# Antibody substitutions against a HigA antitoxin

The target is a HigA family addiction module antitoxin from Sphingomonadaceae.

Target sequence: MLVTEFLEPERLTIEQLAGDIGVPPERVASVVEGAVPMDGELDLRLSRYFRLSEGFFLRLQNQYDLLEAKRALNGALDRIVPRAA

Starting antibody Fv, numbered sequentially along each chain: VH: EVQLVESGGGLVQPGGSLRLSCATSGYIFTNSIIHWMRQAPGKGLEWVAGIFPARGITSHNQRFMDRFTISVDKSTSTAYMQMNSLRAEDTAVYYCARHRFELIGGKLVLSGVWGQGTLVTVSS VL: DIQMTQSPSSLSASVGDRVTITCRASQDISNYLNWYQQKPGKAPKLLIYYAKKLQSGVPSRFSGSGSGTDYTLTISSLQPEDFATYYCQQANVYPYTFGQGTKVEIK

Here is the predicted structure of the unmutated complex.
């Protein structure tokens, strides 16, 4: 997502993006690789840089994580009866 | 073959200045970060600064910002570190190193090649 | 700045021994940790990056483990060429900071 939606369209390298937002390139590289999740500091730096609202990248990650969790649960949620109000 | 060669070290009096050079070859100079590290005799490693040559973007260890500045000459693929107001505690071997991440087959690969170092001795 | 503390400061071991070096960060560095080997009179050499990833050309007897603030470099069967000083380095935030080093001597 970060590569296809933000790095490739702007022709940005990992080193260039990292330098522009003031972090070591390791921080960008590991999120690009999918090895670590987005965190609050990186979201704030990236959303400022790309002129997006604060929390933009965290919200996208949350949506992705929920979809992946639903797939992994394979219908297990259907056995949970919602608590009566 | 990626090579980095430091030069410009030597003996200098306290309060003096030196300019270190890092001559690079074997890769595209502008697509990697160059970091400067130092190591005092018998001591550990300390990061001094880094530069991304394509944009001249620098990062600095705040301990050295007021006395050491870094730059590049893209036409000669050379990085420089200007050291001013040198003190005895600045006696060290100074290294430059290339830092480049590439995604190869979805895996992160780091190219972290160091030069051999150049000795700076600050002595009265 | 993130302080990096290595232990032990030095050790002596025999060829074939399992050697373990630890590195503790003053705050969570989320696996942004490198390990370097330095032989006398030589520049440091990158062994491991991102806590666990072996650099190309590094023997498989070297491995990294850990998370959060606590990280370990392991040499599974010490060889004569492994006599060196080892450094950890965090890459989570600038400035990069190194541990003080661990000198490995072969008995």
């Amino acid at each position: 997502m970060l590569v296809t939606e933000f790095l490739e369209p702007e022709r940005l390298t990992i080193e260039q993006l990292a330098g522009d937002i003031g972090v070591p390139p390791e921080r960008v590289a590991s999120v690009v690789e999918g090895a670590v999740p987005m965190d609050g500091e990186l979201d704030l730096r990236l959303s400022r840089y790309f002129r997006l609202s604060e929390g933009f990248f965290l919200r996208l990650q949350n949506q992705y994580d929920l979809l992946e969790a639903k797939r992994a649960l394979n219908g297990a949620l259907d056995r949970i009866v919602p608590r009566a109000a | 073959e990626v090579q980095l060669v430091e030069s410009g070290g030597g003996l200098v009096q306290p309060g003096g200045s030196l300019r270190l050079s890092c001559a690079t070859s074997g890769y595209i100079f502008t697509n990697s970060i160059i970091h400067w590290m130092r190591q005092a005799p018998g001591k550990g490693l300390e990061w001094v600064a880094g530069i991304f040559p394509a944009r001249g973007i620098t990062s600095h260890n705040q301990r050295f910002m007021d006395r050491f500045t870094i730059s590049v000459d893209k036409s000669t693929s050379t990085a420089y570190m200007q050291m001013n107001s040198l003190r005895a505690e600045d006696t060290a071997v100074y290294y430059c190193a290339r830092h480049r991440f590439e995604l190869i087959g979805g895996k992160l690969v780091l190219s972290g090649v160091w030069g051999q170092g150049t000795l700076v001795t600050v002595s009265s | 700045d993130i302080q990096m503390t290595q232990s032990p400061s030095s050790l002596s071991a025999s060829v074939g021994d399992r050697v373990t070096i630890t590195c503790r960060a003053s705050q969570d560095i989320s696996n942004y940790l490198n390990w370097y080997q330095q032989k006398p009179g030589k520049a440091p050499k990158l062994l491991i990056y991102y806590a666990k990833k072996l650099q190309s050309g590094v023997p498989s007897r070297f491995s990294g483990s850990g998370s959060g603030t606590d990280y370990t470099l392991t040499i599974s069967s010490l060889q004569p060429e492994d006599f060196a000083t080892y450094y950890c380095q965090q890459a989570n935030v600038y400035p990069y900071t190194f541990g003080q080093g661990t000198k490995v001597e072969i008995k």

Every structure and outcome here is a computed prediction, not a laboratory measurement.

## The heavy CDR loops and light CDR-L2

Round 1. What do heavy Ile57Ser, Arg100Gln and Phe101Ile do together?

Prediction: The variant scores below the starting design. Originally, heavy Ile57 rests against target Gly19, heavy Arg100 forms a salt bridge with target Glu15, and heavy Phe101 covers target Pro25, Glu26 and Ala29. The variant cannot be placed reliably, so its contacts are unknown.

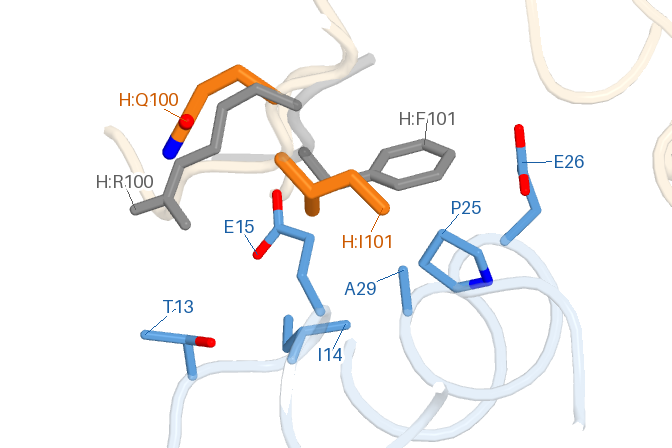
Heavy Phe101Ile and Arg100Gln near target Glu15, Pro25 and Glu26, with old side chains gray, new ones orange and target residues blue. Throughout, dashed lines are the polar contacts of just the one model drawn; the description keeps to bonds found in a majority of the models.

Round 2. How do heavy Phe52Tyr and Ile57Val fare with light Tyr50Lys?

Prediction: They score about level with the start, which remains the running best. Heavy Tyr52 adds a hydrogen bond to target Thr13, and heavy Val57 still meets target Gly19. Light Lys50 trades packing against target Ser30, Ala35 and Val36 for a hydrogen bond to that serine. Gains and losses may cancel.

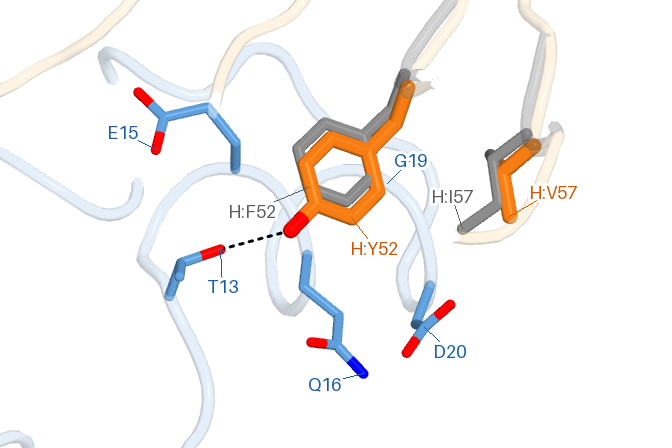
Heavy Phe52Tyr and Ile57Val beside target Thr13, Glu15, Gln16 and Gly19.

Round 3. What about heavy Phe101Leu with light Tyr50Arg?

Prediction: This pair is expected to reduce affinity. It removes two aromatic rings that lay against the target, and no dependable model of the complex shows what replaces their contacts.

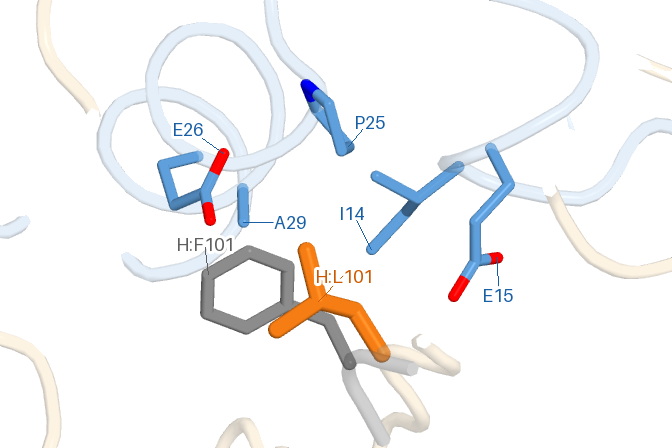
Heavy Phe101Leu near target Pro25, Glu26 and Ala29.

Round 4. What follows from heavy Phe101Tyr and Gly106Asn?

Prediction: The design scores below the running best. Its placement is uncertain. The added hydroxyl might fit poorly, or the loop might need the flexibility of heavy Gly106, which only grazes target Glu33.

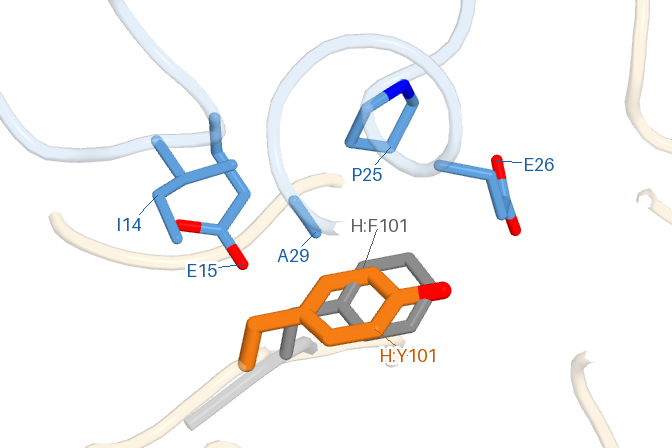
Heavy Phe101Tyr with target Ile14, Pro25 and Ala29.

## Around target Glu26 and Glu33

Round 5. What happens with heavy Leu108Thr and light Tyr32His?

Prediction: The pair scores far above the start and becomes the running best. Heavy Thr108 keeps leucine's backbone hydrogen bond to target Glu33 and adds another through its hydroxyl. Light His32 preserves the bond to target Ser30 and gains one to the backbone of target Glu26. Nearby, heavy Leu103 now reaches target Val3. Smaller side chains that hydrogen-bond seem to suit this helix, though neither substitution is tested alone.

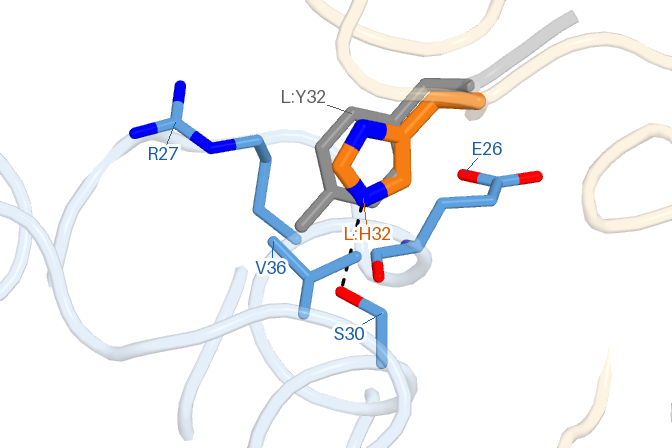
Light Tyr32His among target Glu26, Arg27, Ser30 and Val36.

Round 6. How do heavy Leu103Tyr and light Tyr96Phe affect the design?

Prediction: They are expected to reduce affinity. Heavy Tyr103 keeps contact with target Val3 and adds Val32. Light Phe96 still meets target Pro24 but lacks the hydroxyl that bonded to target Glu26, a plausible cost.

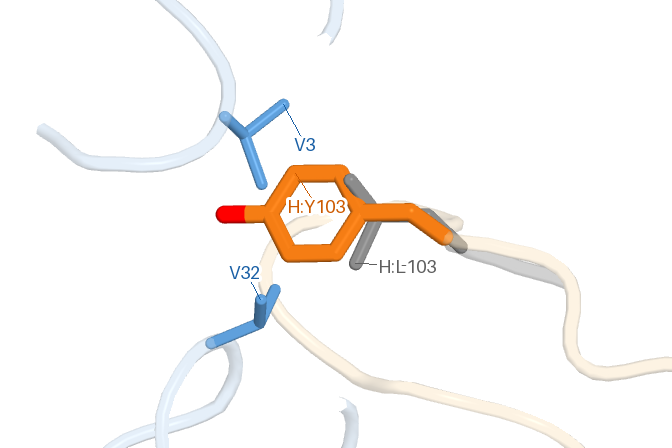
Heavy Leu103Tyr beside target Val3 and Val32.

Round 7. What comes of heavy Phe101Asp and Gly106Tyr plus light Tyr50Val?

Prediction: This set scores far below the running best. No trustworthy arrangement emerges. Aspartate would put negative charge near target Glu15 and Glu26, while valine cannot reproduce light Tyr50's hydrogen bonds to the target backbone. Either could contribute.

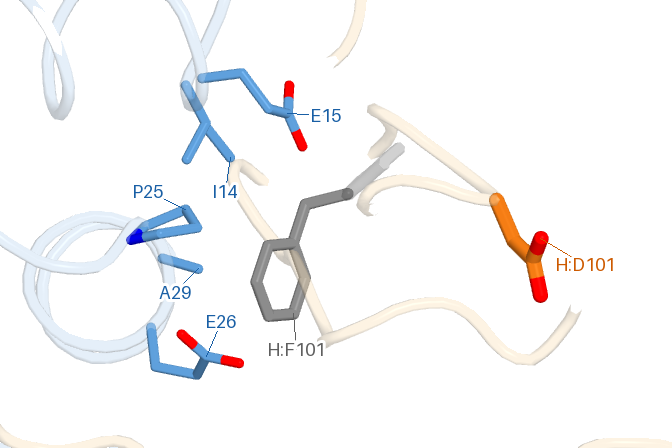
Heavy Phe101Asp, overlaid on the earlier design's pose, near target Glu15, Pro25 and Glu26.

Round 8. Where do heavy Thr108Pro and light Tyr96Val lead?

Prediction: The variant scores below the running best. Heavy Pro108 sits against target Ile14, Ala29, Val32 and Glu33 but, lacking both amide hydrogen and hydroxyl, loses the bonds to that glutamate. Light Val96 gives up the bond to target Glu26, and a new one from light Asn34 apparently does not compensate.

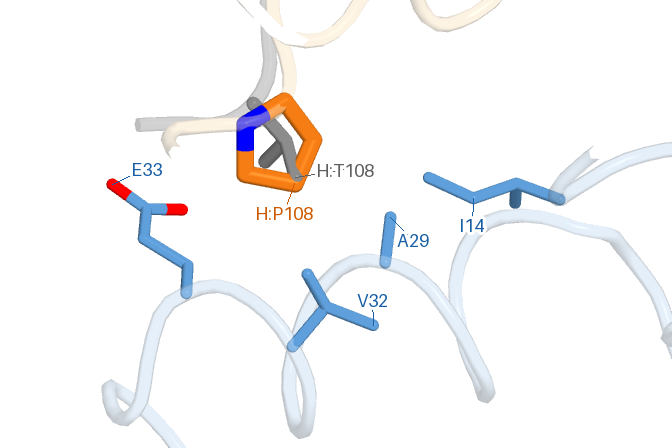
Heavy Thr108Pro among target Ile14, Ala29, Val32 and Glu33.

## From target Glu15 and Asp20 across to the light chain

Round 9. What is the effect of heavy Ile57Thr and Lys107Arg?

Prediction: Expected affinity is essentially unchanged, and neither is kept. Heavy Arg107 turns simple contact with target Glu33 into a salt bridge, perhaps offset as heavy Thr57 loosens against target Gly19 and Asp20.

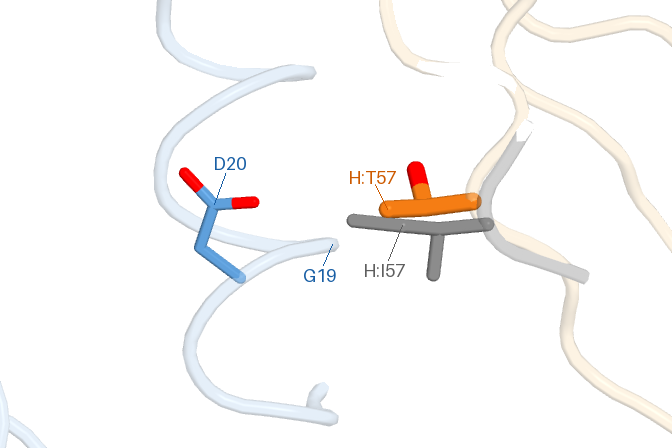
Heavy Ile57Thr beside target Gly19 and Asp20.

Round 10. And heavy Arg55Ile with Thr108Ile?

Prediction: These substitutions are expected to reduce affinity. Heavy Ile55 still touches target Gln16 but loses the salt bridge to target Asp20, and heavy Ile108 makes no hydrogen bonds to target Glu33. Hydrocarbon seems a poor partner for these carboxylates.

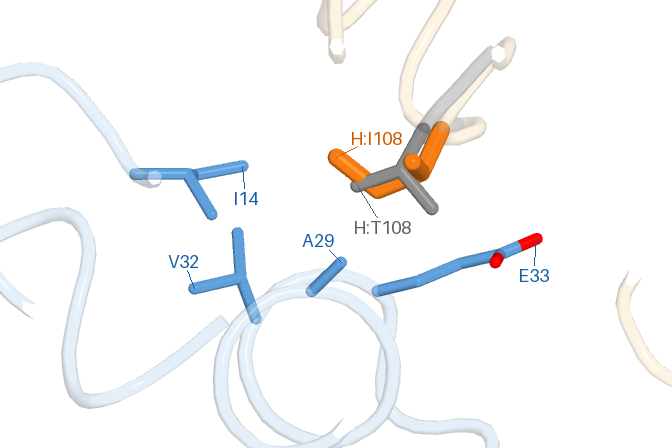
Heavy Thr108Ile near target Ala29, Val32 and Glu33.

Round 11. How do heavy Ile33Trp and Ile57Ser combine with light Tyr50Phe?

Prediction: They are expected to enhance affinity, and all enter the running best. Heavy Trp33 retains contact with target Glu15 and Pro25, extends to Gly19, and hydrogen-bonds to the Glu15 backbone. Heavy Ser57 stays against target Gly19. Light Phe50 loses its bonds to the target backbone but keeps its packing. The broad indole, with its hydrogen bond donor, may outweigh that loss.

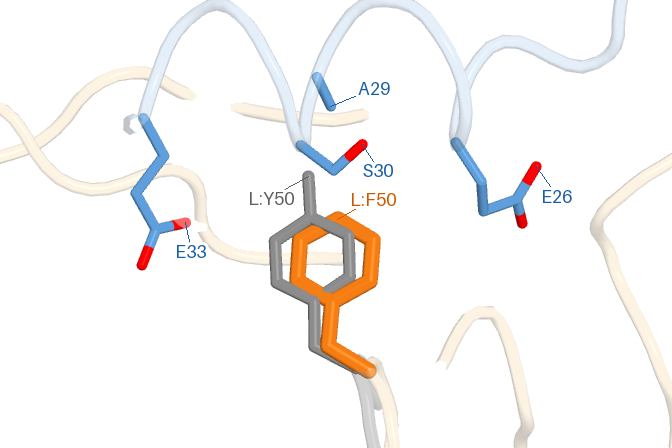
Light Tyr50Phe with target Glu26, Ala29 and Ser30.

Round 12. What do light Lys53Arg, Tyr94Val and Tyr96Leu bring?

Prediction: The result scores far below the running best. Light Arg53 preserves the salt bridge to target Glu33. However, light Val94 no longer reaches target Val23, and light Leu96 loses both packing and hydrogen bonding with target Glu26. The shorter side chains probably leave this patch poorly covered.

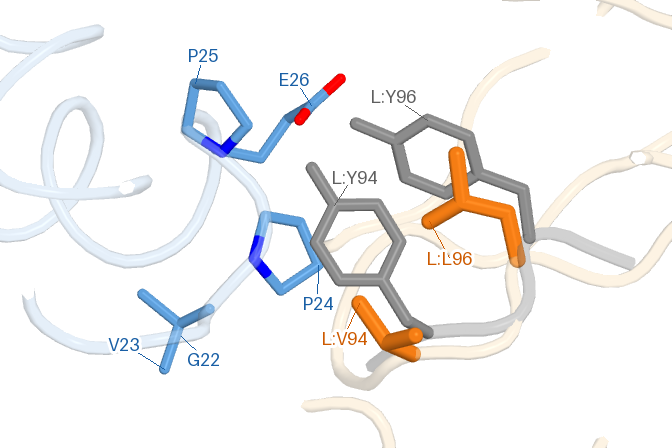
Light Tyr94Val and Tyr96Leu near target Val23, Pro24 and Glu26.

## The rim and the central loops

Round 13. What changes with heavy Leu103Ile and light Ser30Leu?

Prediction: The design scores about the same, so the running best stands. Heavy Ile103 settles against target Ile14 and Val32, where leucine only skimmed the latter. Light Leu30, like the serine, hardly reaches target Val36. The added packing brings no evident benefit.

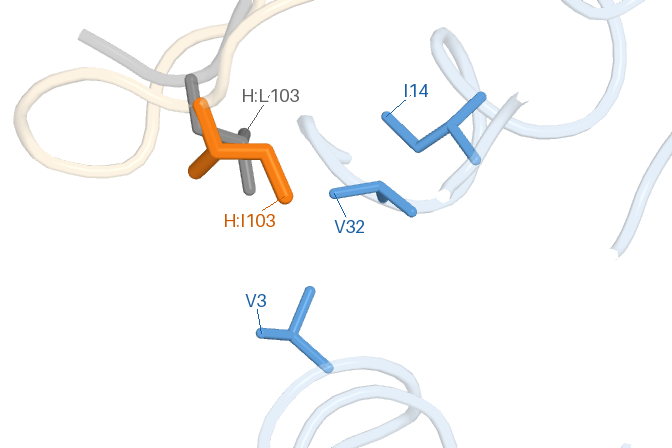
Heavy Leu103Ile among target Val3, Ile14 and Val32.

Round 14. How do heavy Phe52Leu and His99Tyr fare with light Ala51Thr?

Prediction: This design scores above the running best and replaces it. Heavy Leu52 keeps phenylalanine's contacts with target Glu15 and Gln16, heavy Tyr99 drops the hydrogen bond to target Glu26, and light Thr51 makes no lasting contact. Heavy Phe101 gains packing against target Ile14, but the contacts do not clearly explain the improvement.

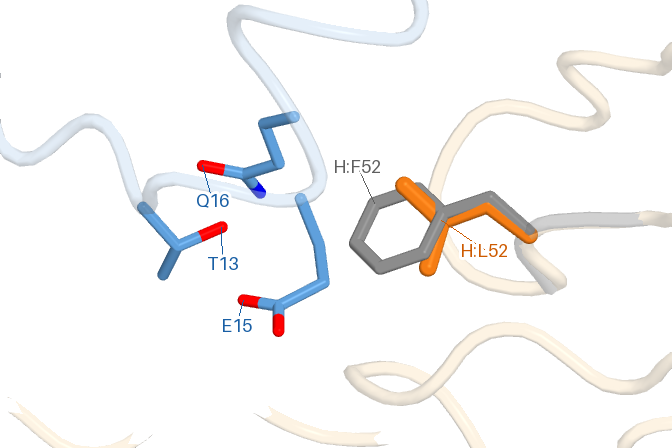
Heavy Phe52Leu beside target Thr13, Glu15 and Gln16.

Round 15. What about heavy Ser57Lys and Tyr99Trp?

Prediction: Together they are expected to reduce affinity. Heavy Lys57 still meets target Gly19, and heavy Trp99 restores a bond to target Glu26. Yet heavy Trp33 leaves target Gly19, and light Phe50 leaves target Ala35 and Val36, suggesting that the added bulk shifts the fit.

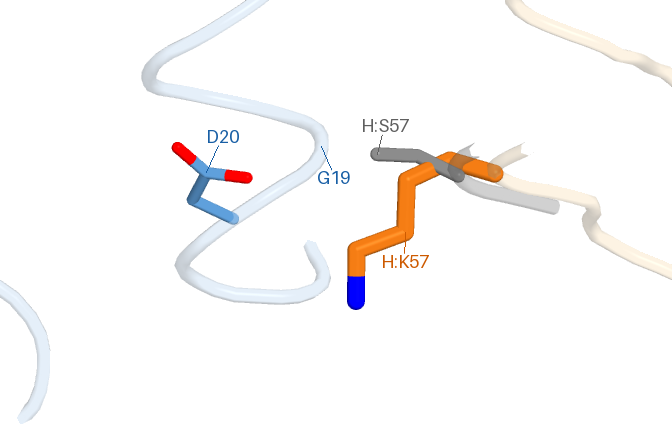
Heavy Ser57Lys near target Gly19 and Asp20.

Round 16. What results from heavy Leu52Ile and light Asn92Phe?

Prediction: The pair roughly ties with the running best and is not adopted. Light Phe92 gains packing and a backbone hydrogen bond with target Arg27, while heavy Ile52 largely withdraws from target Glu15 and Gln16, possibly an even exchange.

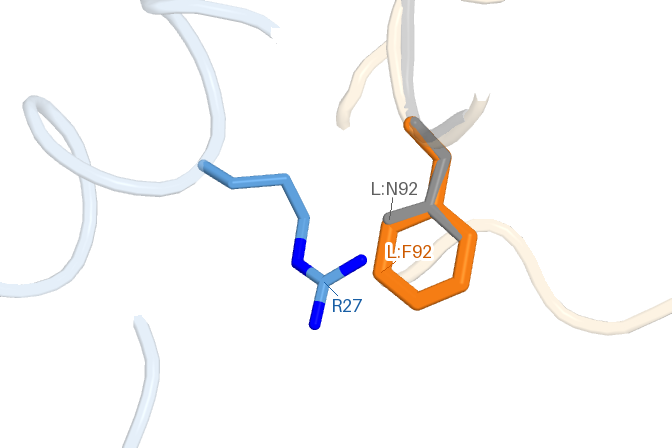
Light Asn92Phe beside target Arg27.

Round 17. How does heavy Trp33Tyr do alongside light His32Tyr and Ala91Leu?

Prediction: The combination is expected to reduce affinity sharply. Heavy Tyr33 loses the bond to the backbone of target Glu15, and light Tyr32 loses the one to the backbone of target Glu26. Light Leu91 touches that same Glu26, as alanine did, and might crowd it.

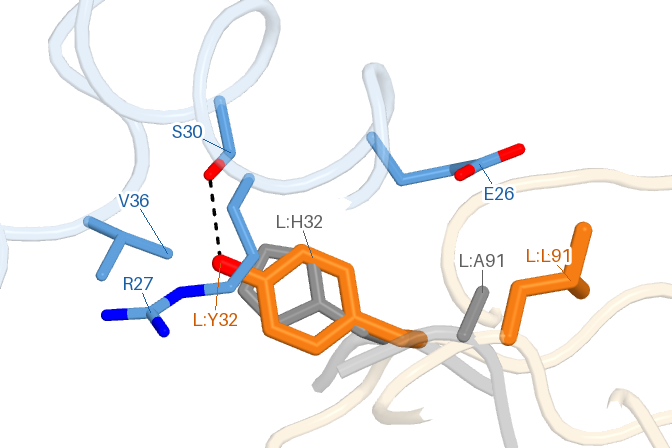
Light His32Tyr and Ala91Leu near target Glu26, Arg27 and Ser30.

Round 18. What happens with heavy Phe101Met and Leu103Val plus light Tyr96Trp?

Prediction: They score below the running best. Heavy Met101 loses contact with target Ile14 and Pro25, heavy Val103 falls short of target Val3 and Val32, and light Trp96 forfeits the bond to target Glu26. Any of these losses could matter.

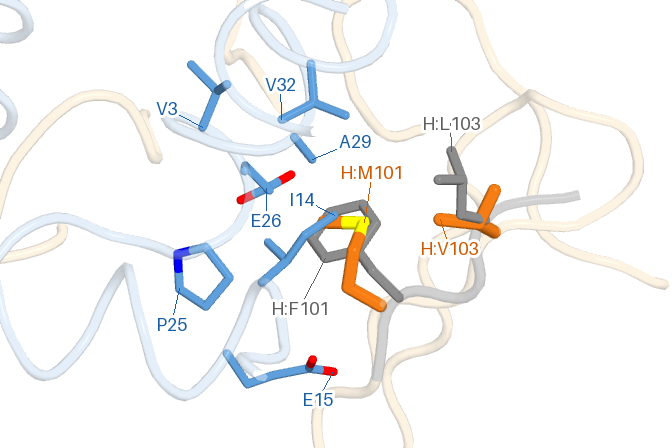
Heavy Phe101Met and Leu103Val among target Val3, Ile14, Pro25 and Val32.

## The whole interface

The best design comes from round 14 and scores far above the start. It carries heavy Ile33Trp, Phe52Leu, Ile57Ser, His99Tyr and Leu108Thr, with light Tyr32His, Tyr50Phe and Ala51Thr.

Final sequence: VH: EVQLVESGGGLVQPGGSLRLSCATSGYIFTNSWIHWMRQAPGKGLEWVAGILPARGSTSHNQRFMDRFTISVDKSTSTAYMQMNSLRAEDTAVYYCARYRFELIGGKTVLSGVWGQGTLVTVSS VL: DIQMTQSPSSLSASVGDRVTITCRASQDISNHLNWYQQKPGKAPKLLIYFTKKLQSGVPSRFSGSGSGTDYTLTISSLQPEDFATYYCQQANVYPYTFGQGTKVEIK

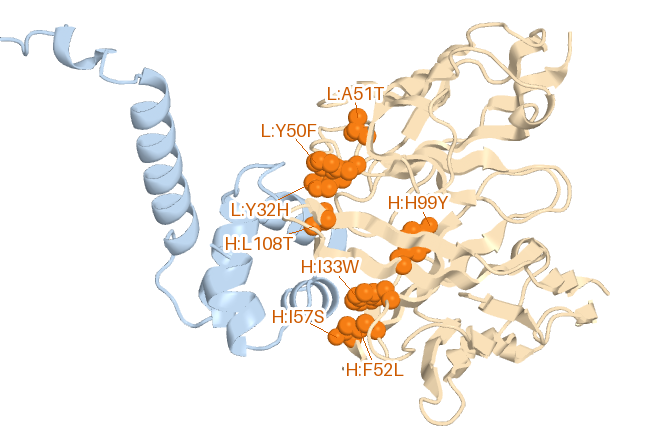
The final complex, with the target pale blue, the binder pale orange and side chains that differ from the start as orange spheres.

Because substitutions come in groups, preferences at single positions are inferences. The predictions favor phenylalanine at heavy 101, over target Ile14, Pro25 and Ala29, and tyrosine at light 96, bonded to target Glu26. Every design replacing either scores lower. They also favor heavy Trp33 and light His32, which hydrogen-bond to the target backbone, and the ring of light Tyr94 across target Val23 and Pro24.

The target's acidic residues appear to want charged or hydrogen-bonding partners: heavy Arg100 for Glu15, heavy Arg55 for Asp20, and heavy Thr108 with light Lys53 for Glu33. The predictions argue against exchanging such partners for hydrocarbon, shrinking the light CDR-L3 tyrosines, or adding bulk at heavy 57 and 99 together.